An antibody against a small ATP synthase domain, mutant by mutant

The target is the ATP synthase F1 complex delta/epsilon subunit N-terminal domain-containing protein from unclassified Candidatus Dependentiae; the sequence here may be only one domain of it. The binder is an antibody Fv, a VH paired with a VL. Structures and binding changes alike are computed predictions; none has been checked by measurement.

Target sequence: MSDLLFDLEIVRPSESKKISIFWVDIEGVSGNFVVGPNHSPLISVIKPQSFLIYKTSSNEEVRLEIVGGGIININENGKVVVILDN

Starting binder, VH then VL: VH: EVQLVESGPALVKPTQTLTLTCSFSGFSLSTGNLGVSWIRQPPGKALEWLALIGEGDGKDYITYSSSLKTRLTISKDTSKSQVVLTMTNMDPVDTATYYCARFIGGLYPHVGRIDLWGRGTLVTVSS VL: QPVLTQPPSASGTPGQRVTISCSGSSSNIGDNGVSWYQQVPGTAPKLLIYGNDRRSSGVPDRFSGSKSATSASLAISGLQSEDEADYYCAAADDSDDAVYVFGGGTKLTVL

This is the structural model for those sequences.
Amino acid sequence: MSDLLFDLEIVRPSESKKISIFWVDIEGVSGNFVVGPNHSPLISVIKPQSFLIYKTSSNEEVRLEIVGGGIININENGKVVVILDN
Amino acid sequence: EVQLVESGPALVKPTQTLTLTCSFSGFSLSTGNLGVSWIRQPPGKALEWLALIGEGDGKDYITYSSSLKTRLTISKDTSKSQVVLTMTNMDPVDTATYYCARFIGGLYPHVGRIDLWGRGTLVTVSS
Amino acid sequence: QPVLTQPPSASGTPGQRVTISCSGSSSNIGDNGVSWYQQVPGTAPKLLIYGNDRRSSGVPDRFSGSKSATSASLAISGLQSEDEADYYCAAADDSDDAVYVFGGGTKLTVL
Repeated sequence: MSDLLFDLEIVRPSESKKISIFWVDIEGVSGNFVVGPNHSPLISVIKPQSFLIYKTSSNEEVRLEIVGGGIININENGKVVVILDN
Repeated sequence: EVQLVESGPALVKPTQTLTLTCSFSGFSLSTGNLGVSWIRQPPGKALEWLALIGEGDGKDYITYSSSLKTRLTISKDTSKSQVVLTMTNMDPVDTATYYCARFIGGLYPHVGRIDLWGRGTLVTVSS
Repeated sequence: QPVLTQPPSASGTPGQRVTISCSGSSSNIGDNGVSWYQQVPGTAPKLLIYGNDRRSSGVPDRFSGSKSATSASLAISGLQSEDEADYYCAAADDSDDAVYVFGGGTKLTVL
């Protein structure tokens, strides 16, 4: 539906990276959900031993394994940050 | 606890308008790009998707079955955690079990799915 | 045609692997993710697979999904008697405002 891109920042203890994406599908401890551009503010806990799935600007679907869990944060400016435990 | 419960009449006469309410709990349409969908199933027959309403990407969205869209209206009341479906000009062929269900990723066809279903409510259309 | 086509029935014996096909078009299965739903008689459906091959939470790994071009397949390995149910594929269809469509369903009998 939406052709808009937004930045996903993935932060680990050792490194971080920023990726331009169309959407990210998240397995939260309180339920699964999908984040697109202009999502309202949110803080949610990401389930350990789950996957993030996201669609990059080059139309590649990436499946990122989340072993130790983490947090997704969307601030009032629409900035999306995933903070991983490992 | 996440759940959805359908309510409405069990019997409707031909030509009448059916009104169904989906009461849900344990989640909010304003969080996580979630939606509510209606699906029906005539006795012994296949599932038929009817409509979807949700919130995502800073906006509300509604989609209807193309074959039934002139008869369907879906609305939401987020303060009551309810979604309402109306279907006009009921006919005996509309006899079915009607389900409401949570739709994840309604704006994202690659990962869109119905992850939780209500128990359904049987609506019989008969004079 | 926007309707997804499934065989009306399938069968197997306990321990076997069975597959259920779902045939669509470029505007649905070709472009969009496929979901699979299980419906035990007398109950509401439940989600098995979404995004072509992702198992929903709590679904045993003997259920798997795949997609090739405009067709999708649900595979059930190690068939068990409780797998006797109706199975539906579904996908969004882009030809008409991204409506959601179900296949006609497949009744699986465990012999």

Numbering runs sequentially along each chain. In its predicted pose, the starting design covers a patch of strands and loops on the target. VH does much of the work. In CDR-H1, the backbone of G32 hydrogen-bonds to target H39, and the side chain of N33 hydrogen-bonds to the backbone of target V34. In CDR-H2, D57 rests against G36 and P37. CDR-H3 supplies I104 against N32 and F33, Y108 against W23, V34 and G36, H110 beside W23 and E61, V111 on W23, and R113 in a salt bridge with D25. VL adds two charged residues from CDR-L2: D53 pairs with target R63, while R54 pairs with target E27, although R54 also lies near the like-charged R63.

Each mutant below is built on the parent, meaning the best design so far, and is compared with it.

Q: Explain what S30R/N33R in VH, together with Y50N in VL, does to the binding of the binder.
A: It is predicted to impair binding, by a large margin, so the parent stays as it was. N33 loses its side-chain hydrogen bond to the backbone of target V34, and R33 only grazes V34 and H39. R30 and the VL residue N50 make no lasting contact, and in CDR-H3 I104 and Y108 lose packing on F33 and W23. Arginine is much larger than asparagine and may fit poorly at position 33, but three mutations arrive together and the blame can't be divided.

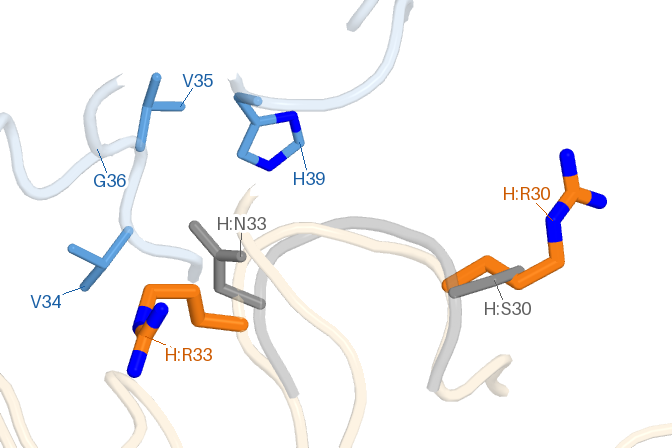
VH S30R and N33R near target V34, V35, G36 and H39, with the old side chains in gray, the new ones in orange and the target's residues in blue. Only one of the repeated predictions is pictured each time, with dashes for its possible hydrogen bonds; a bond that most other predictions lack is treated as absent in the text.

Q: Would one anticipate the T31G/G32T mutant of VH to bind the target less well than the parent?
A: No; better binding is predicted, and this mutant becomes the new parent. T31 had only a faint contact with target L42. G31 instead pairs its backbone with that of S40. T32 keeps the backbone hydrogen bond to H39 that G32 made, and adds packing on the same residue. Nearby, the backbone of S30 also bonds to S40, and VL Y50 bonds to N32. Glycine's small size may let CDR-H1 come close to the target loop, though the pair of mutations doesn't show which one matters more.

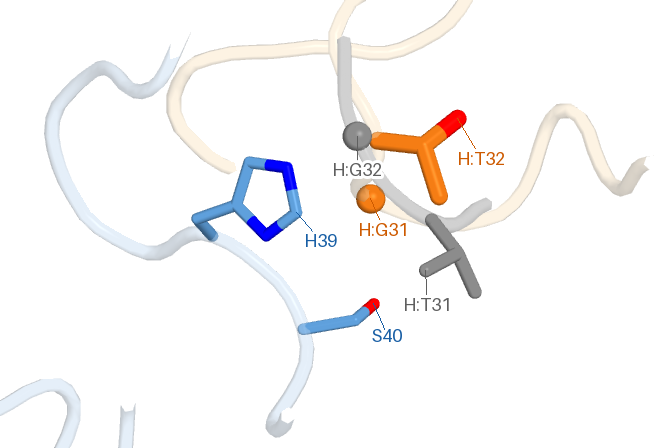
VH T31G and G32T beside target H39 and S40, with the old binder laid onto the new pose.

Q: In the computational model, does V111P in VH tighten or loosen the complex with the target?
A: It loosens the modelled complex, and strongly, so the parent is kept. The local contacts don't explain this: both V111 and P111 pack on target W23 and V34. The differences appear elsewhere, as CDR-H1 trades its backbone bonds from S30 and T32 for one from G31 to H39. Proline's rigid ring may restrict the CDR-H3 loop, but that is only an inference.

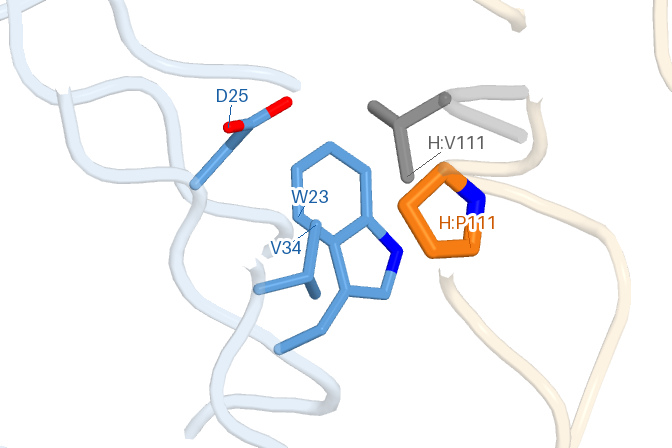
VH V111P in CDR-H3, near target W23, D25 and V34.

Q: Would the binder bind better or worse after D57I in VH?
A: Worse, according to the prediction, and the parent is unchanged. In CDR-H2, D57 hydrogen-bonds to target S2 and packs on L4. I57 still packs on L4 and reaches P37 as well, but it has no polar group with which to bond S2. The backbone bond from T32 to H39 also disappears. The likely reason is that extra greasy contact doesn't make up for the lost polar one.

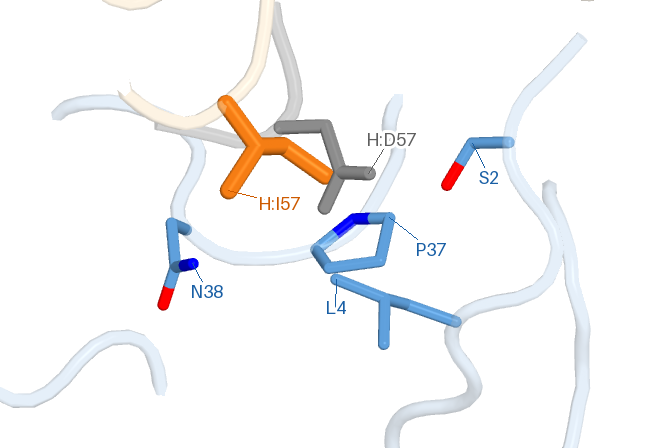
VH D57I in CDR-H2, near target S2, L4, P37 and N38.

Q: Would you kindly tell me whether the T32Q/Y108S mutant of VH is a gain or a loss for binding, in your view?
A: Seemingly a loss, and a large one by prediction; the parent stays. Y108 packs on S2, W23, V34 and G36 of the target, whereas S108 holds on to none of them. At position 32, the backbone bond to H39 and the packing on it shrink to a light touch. The whole pose moves, bringing Y61 and L107 of VH onto L4 and P37. Serine is too small to replace tyrosine's broad ring, which probably contributes, but Q32 may share the blame.

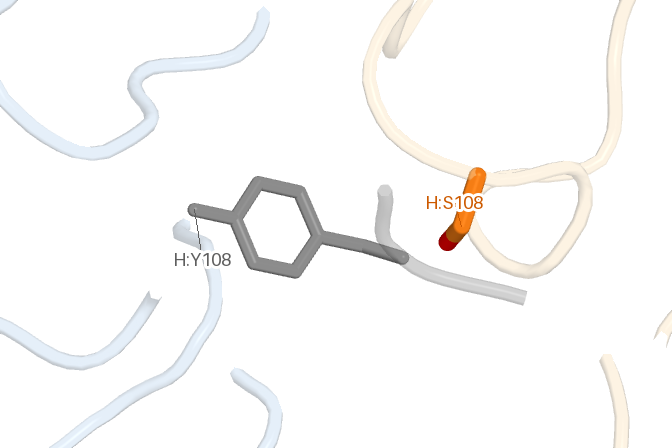
VH Y108S in CDR-H3, with the old binder laid onto the new pose and no target residue close enough to be drawn.

Q: Would it be possible for you to tell me how binding shifts, if at all, with the N33D mutant of VH?
A: It is predicted to shift upward, and D33 is carried into the new parent. The side chain of N33 bonds to the backbone of target V34; that of D33 bonds to the backbone of G36 instead. That is one hydrogen bond for another, so the local change doesn't fully account for the gain. Across the interface, VL Y50 now bonds to and packs on D25, and the side chain of VL R54 reaches D25's backbone. I104 gives up its packing on F33. The added VL contacts may explain the improvement.

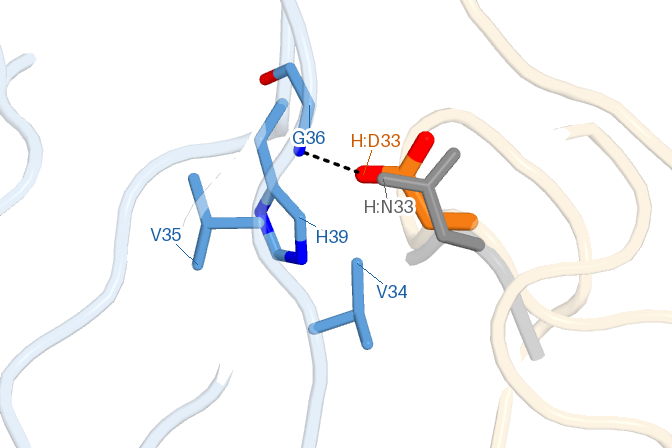
VH N33D in CDR-H1, near target V34, V35, G36 and H39.

Q: Explain what Y108N in VH does to the binding of the binder.
A: It is expected to impair binding severely, and the parent stands. Y108 spreads over target W23, V34 and G36, while N108 touches only W23. The backbone bond from T32 to H39 and the bond from VL R54 to D25's backbone go too. Asparagine is smaller, polar and not aromatic, so it probably covers this largely nonpolar patch less well. Here the mutation stands alone, so the predicted loss can be pinned on position 108.

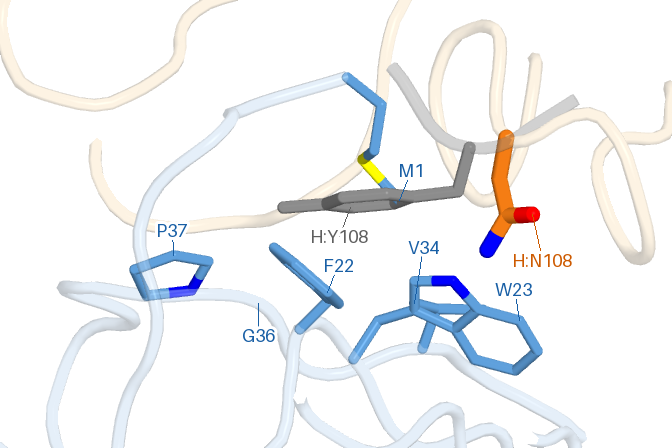
VH Y108N in CDR-H3, near target M1, F22, W23, V34, G36 and P37.

Q: Would one anticipate the G31Y/G58R mutant of VH to bind the target less well than the parent?
A: Yes, the mutant is predicted to bind much less well, and the parent remains. In the parent, the backbone of G31 bonds to H39 and S40, and G58 in CDR-H2 lightly touches P37 and N38. The mutant yields no reliable predicted pose, so its new contacts can't be read. Both mutations put a large side chain where there was none, close to the target, and crowding is a plausible cause. Which of the two does more harm is unknown.

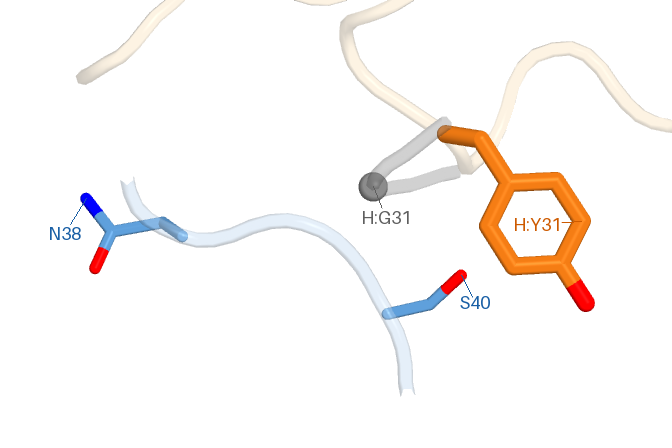
VH G31Y in CDR-H1, near target N38 and S40.

Q: In the computational model, does G31T in VH tighten or loosen the complex with the target?
A: It loosens the modelled complex by a wide margin, so G31 stays in the parent. The backbone bonds from G31 to H39 and S40 vanish, and T31 only brushes H39 and L42. D33 drops its bond to G36's backbone and packs on H39, and VL Y50 loses its bond to D25. Even threonine's modest side chain may be too bulky for this close backbone contact. This mutant isolates position 31, which had threonine in the starting design.

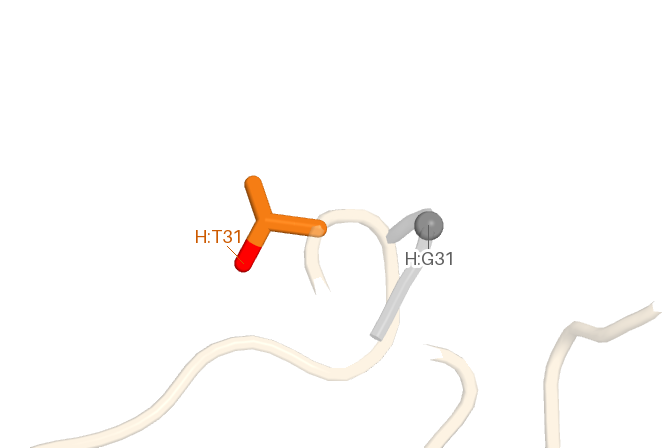
VH G31T in CDR-H1, with the old binder laid onto the new pose and no target residue close enough to be drawn.

Q: Would the binder bind better or worse after D33G in VH and D96L in VL?
A: Much worse, by prediction, and the parent is retained. D33 bonds through its side chain to the backbone of target G36; G33 has no side chain and makes no lasting contact. VL residue 96, in CDR-L3, has no steady contact either before or after. VL Y50 also lets go of D25, and I104 of V34. The contacts point towards D33G as the larger problem, though the two mutations weren't separated.

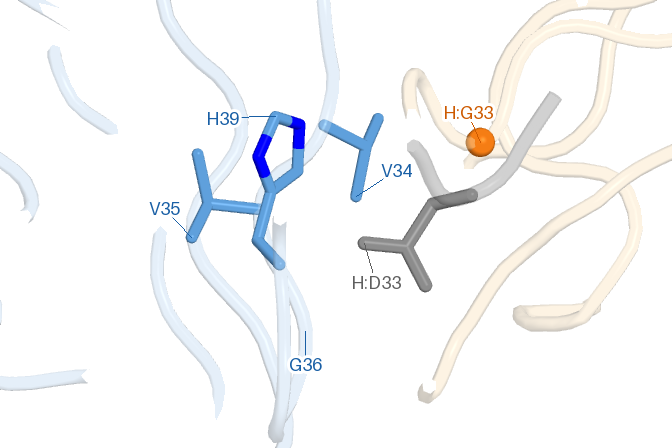
VH D33G in CDR-H1, near target V34, V35, G36 and H39.

Q: Would you kindly tell me whether the mutant with Y108W in VH and R54L in VL is a gain or a loss for binding, in your view?
A: Seemingly a loss, predicted to be large, and the parent holds. VL R54 forms salt bridges with D25 and E27, bonds to the backbone of D25 and F51, and packs on I53, all despite nearby R63. Leucine has no charge to offer those acids, a likely part of the trouble. W108 keeps an aromatic ring but is bulkier than Y108. No trustworthy pose emerges, so the new contacts are unknown and the two effects can't be told apart.

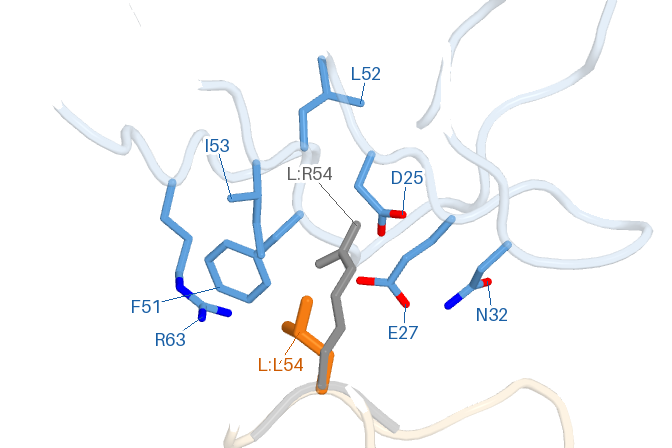
VL R54L in CDR-L2, laid onto the earlier design's pose, near target D25, E27, N32, F51, L52, I53 and R63.

Q: Would it be possible for you to tell me how binding shifts, if at all, with S30N/D57E in VH and R55Y in VL?
A: It is predicted to shift upward, and all three mutations enter the new parent. E57 keeps D57's packing on L4 and P37 and adds a hydrogen bond to S2. N30 touches S40 as lightly as S30 did, and Y55 in CDR-L2 keeps the backbone bond to N32 that R55 made. Some contacts are lost: V111 with V34, and VL S57 with N32. Glutamate's longer acidic side chain may help it reach S2, but the predicted gain belongs to the trio, not to E57 alone.

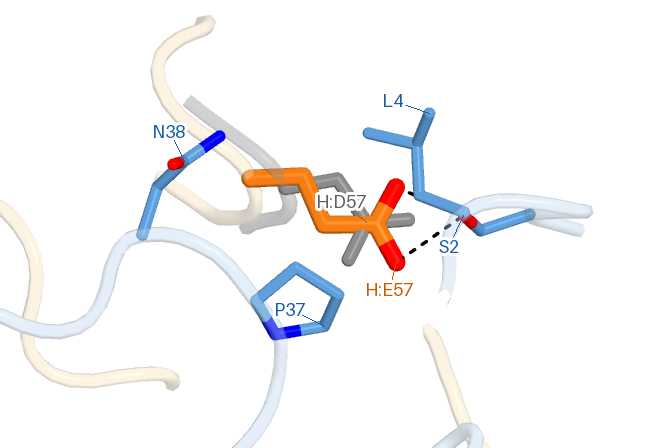
VH D57E in CDR-H2, near target S2, L4, P37 and N38.

Q: Explain what Y108H in VH does to the binding of the binder.
A: It is predicted to impair binding plainly, and the parent keeps Y108. H108 still packs on W23 but loses V34 and G36. V111 picks up packing on V34, while the backbone of G31 loses its bond to H39. Histidine is aromatic too, but smaller than tyrosine, so reduced coverage of the patch is a reasonable explanation.

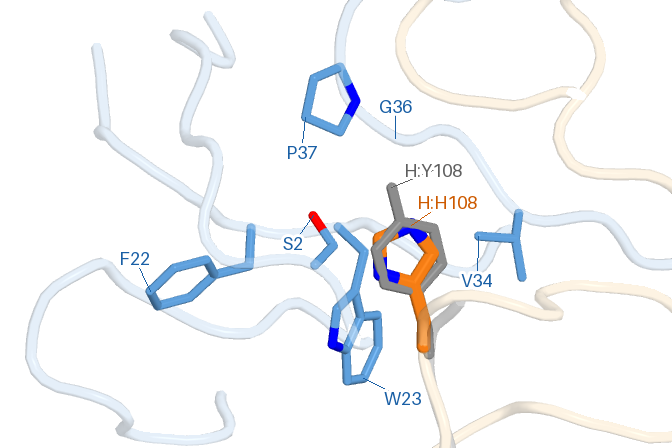
VH Y108H in CDR-H3, near target S2, F22, W23, V34, G36 and P37.

Q: Would one anticipate the G31T/D33G/E57D mutant of VH to bind the target less well than the parent?
A: Yes, it is predicted to bind far less well, and the parent is untouched. At stake are G31's backbone bonds to H39 and S40, D33's side-chain bond to G36's backbone, and E57's bond to S2 with its packing on L4 and P37. The mutant gives no dependable pose to show what replaces them. G31T was already predicted to be costly by itself, so it probably contributes; the shares of the other two remain open.

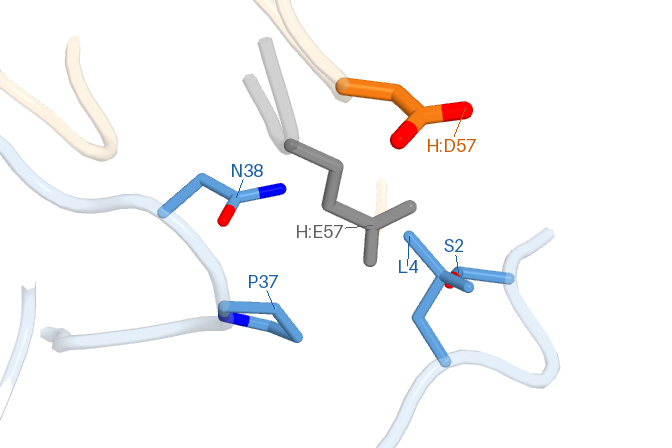
VH E57D in CDR-H2, laid onto the earlier design's pose, near target S2, L4, P37 and N38.

Q: In the computational model, does E57V in VH with R54K in VL tighten or loosen the complex with the target?
A: It loosens the modelled complex greatly, and the parent stays. V57 gives up the bond to S2 and the packing on L4 and P37, resting on N38 instead. K54 keeps a positive charge, yet loses the salt bridges to D25 and E27 and the bonds to the backbone of D25 and F51, leaving only packing on I53. Backbone bonds from G31, T32 and VL Y55 go as well. Charge alone seems not to replace arginine here, though E57V clouds the comparison.

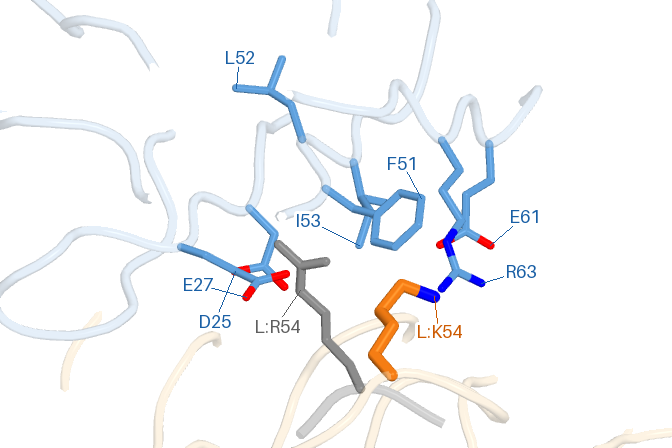
VL R54K in CDR-L2, near target D25, E27, F51, L52, I53, E61 and R63.

Q: Would the binder bind better or worse after T32Y/E57L in VH?
A: Far worse, the prediction says, and the parent is kept. Y32 packs on H39 and S40 but loses the backbone bond to H39. L57 still packs on S2, L4 and P37 but can't hydrogen-bond to S2. Both sites keep surface contact while giving up a polar one, which may be why the mutant suffers; the two changes aren't separated.

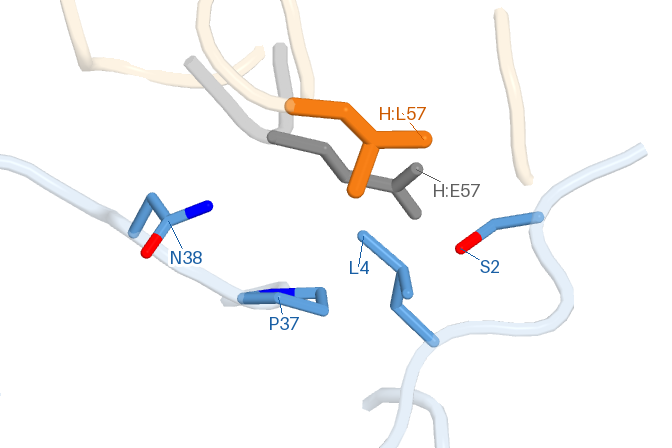
VH E57L in CDR-H2, near target S2, L4, P37 and N38.

The best design overall is therefore the parent that came out of S30N/D57E with VL R55Y. Relative to the start it carries S30N, T31G, G32T, N33D and D57E in VH, and R55Y in VL, and its binding is predicted to be far better.

Final binder, VH then VL: VH: EVQLVESGPALVKPTQTLTLTCSFSGFSLNGTDLGVSWIRQPPGKALEWLALIGEGEGKDYITYSSSLKTRLTISKDTSKSQVVLTMTNMDPVDTATYYCARFIGGLYPHVGRIDLWGRGTLVTVSS VL: QPVLTQPPSASGTPGQRVTISCSGSSSNIGDNGVSWYQQVPGTAPKLLIYGNDRYSSGVPDRFSGSKSATSASLAISGLQSEDEADYYCAAADDSDDAVYVFGGGTKLTVL

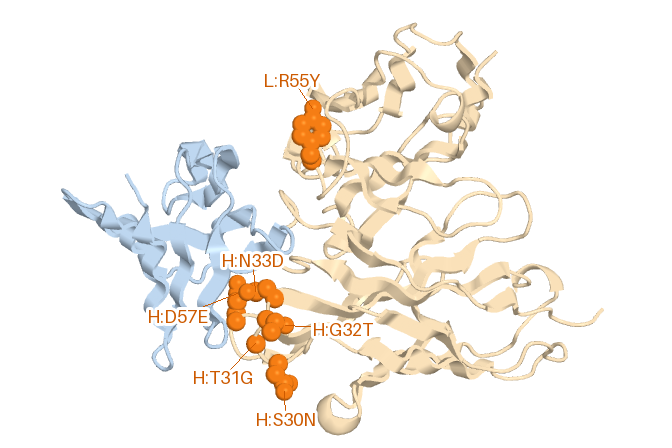
The whole final complex, with the target in pale blue, the binder in pale orange and the side chains that differ from the start as orange spheres.

What does this target want from a binder? The predictions favor a CDR-H1 that lies close to the H39 and S40 loop and bonds to it through its backbone. Glycine suits VH 31: threonine there is predicted to be costly by itself, and tyrosine fares badly in company. Threonine works at 32, while glutamine and tyrosine appear only in losing pairs. At 33, a small acidic side chain that reaches the backbone of G36 is favored over asparagine; arginine and glycine also fall short, though never tested alone.

VH 108 wants tyrosine's broad ring over W23, V34 and G36. Asparagine and histidine each worsen the prediction alone, and serine and tryptophan do so alongside other mutations. VH 57 favors an acidic side chain that can bond S2 while packing on L4 and P37. Isoleucine is predicted to be worse alone, valine and leucine worse in combination, and glutamate's edge over aspartate is likewise not isolated. Proline at VH 111 is best avoided.

On the VL side, arginine at 54 appears well matched to acidic D25 and E27, with the caution that leucine and lysine were tried only in pairs. The final predicted pose also has H110 and R113 of VH meeting E61 and D25, and VL D53 meeting R63. Those residues were never varied, so keeping them is a sensible default, not a tested lesson.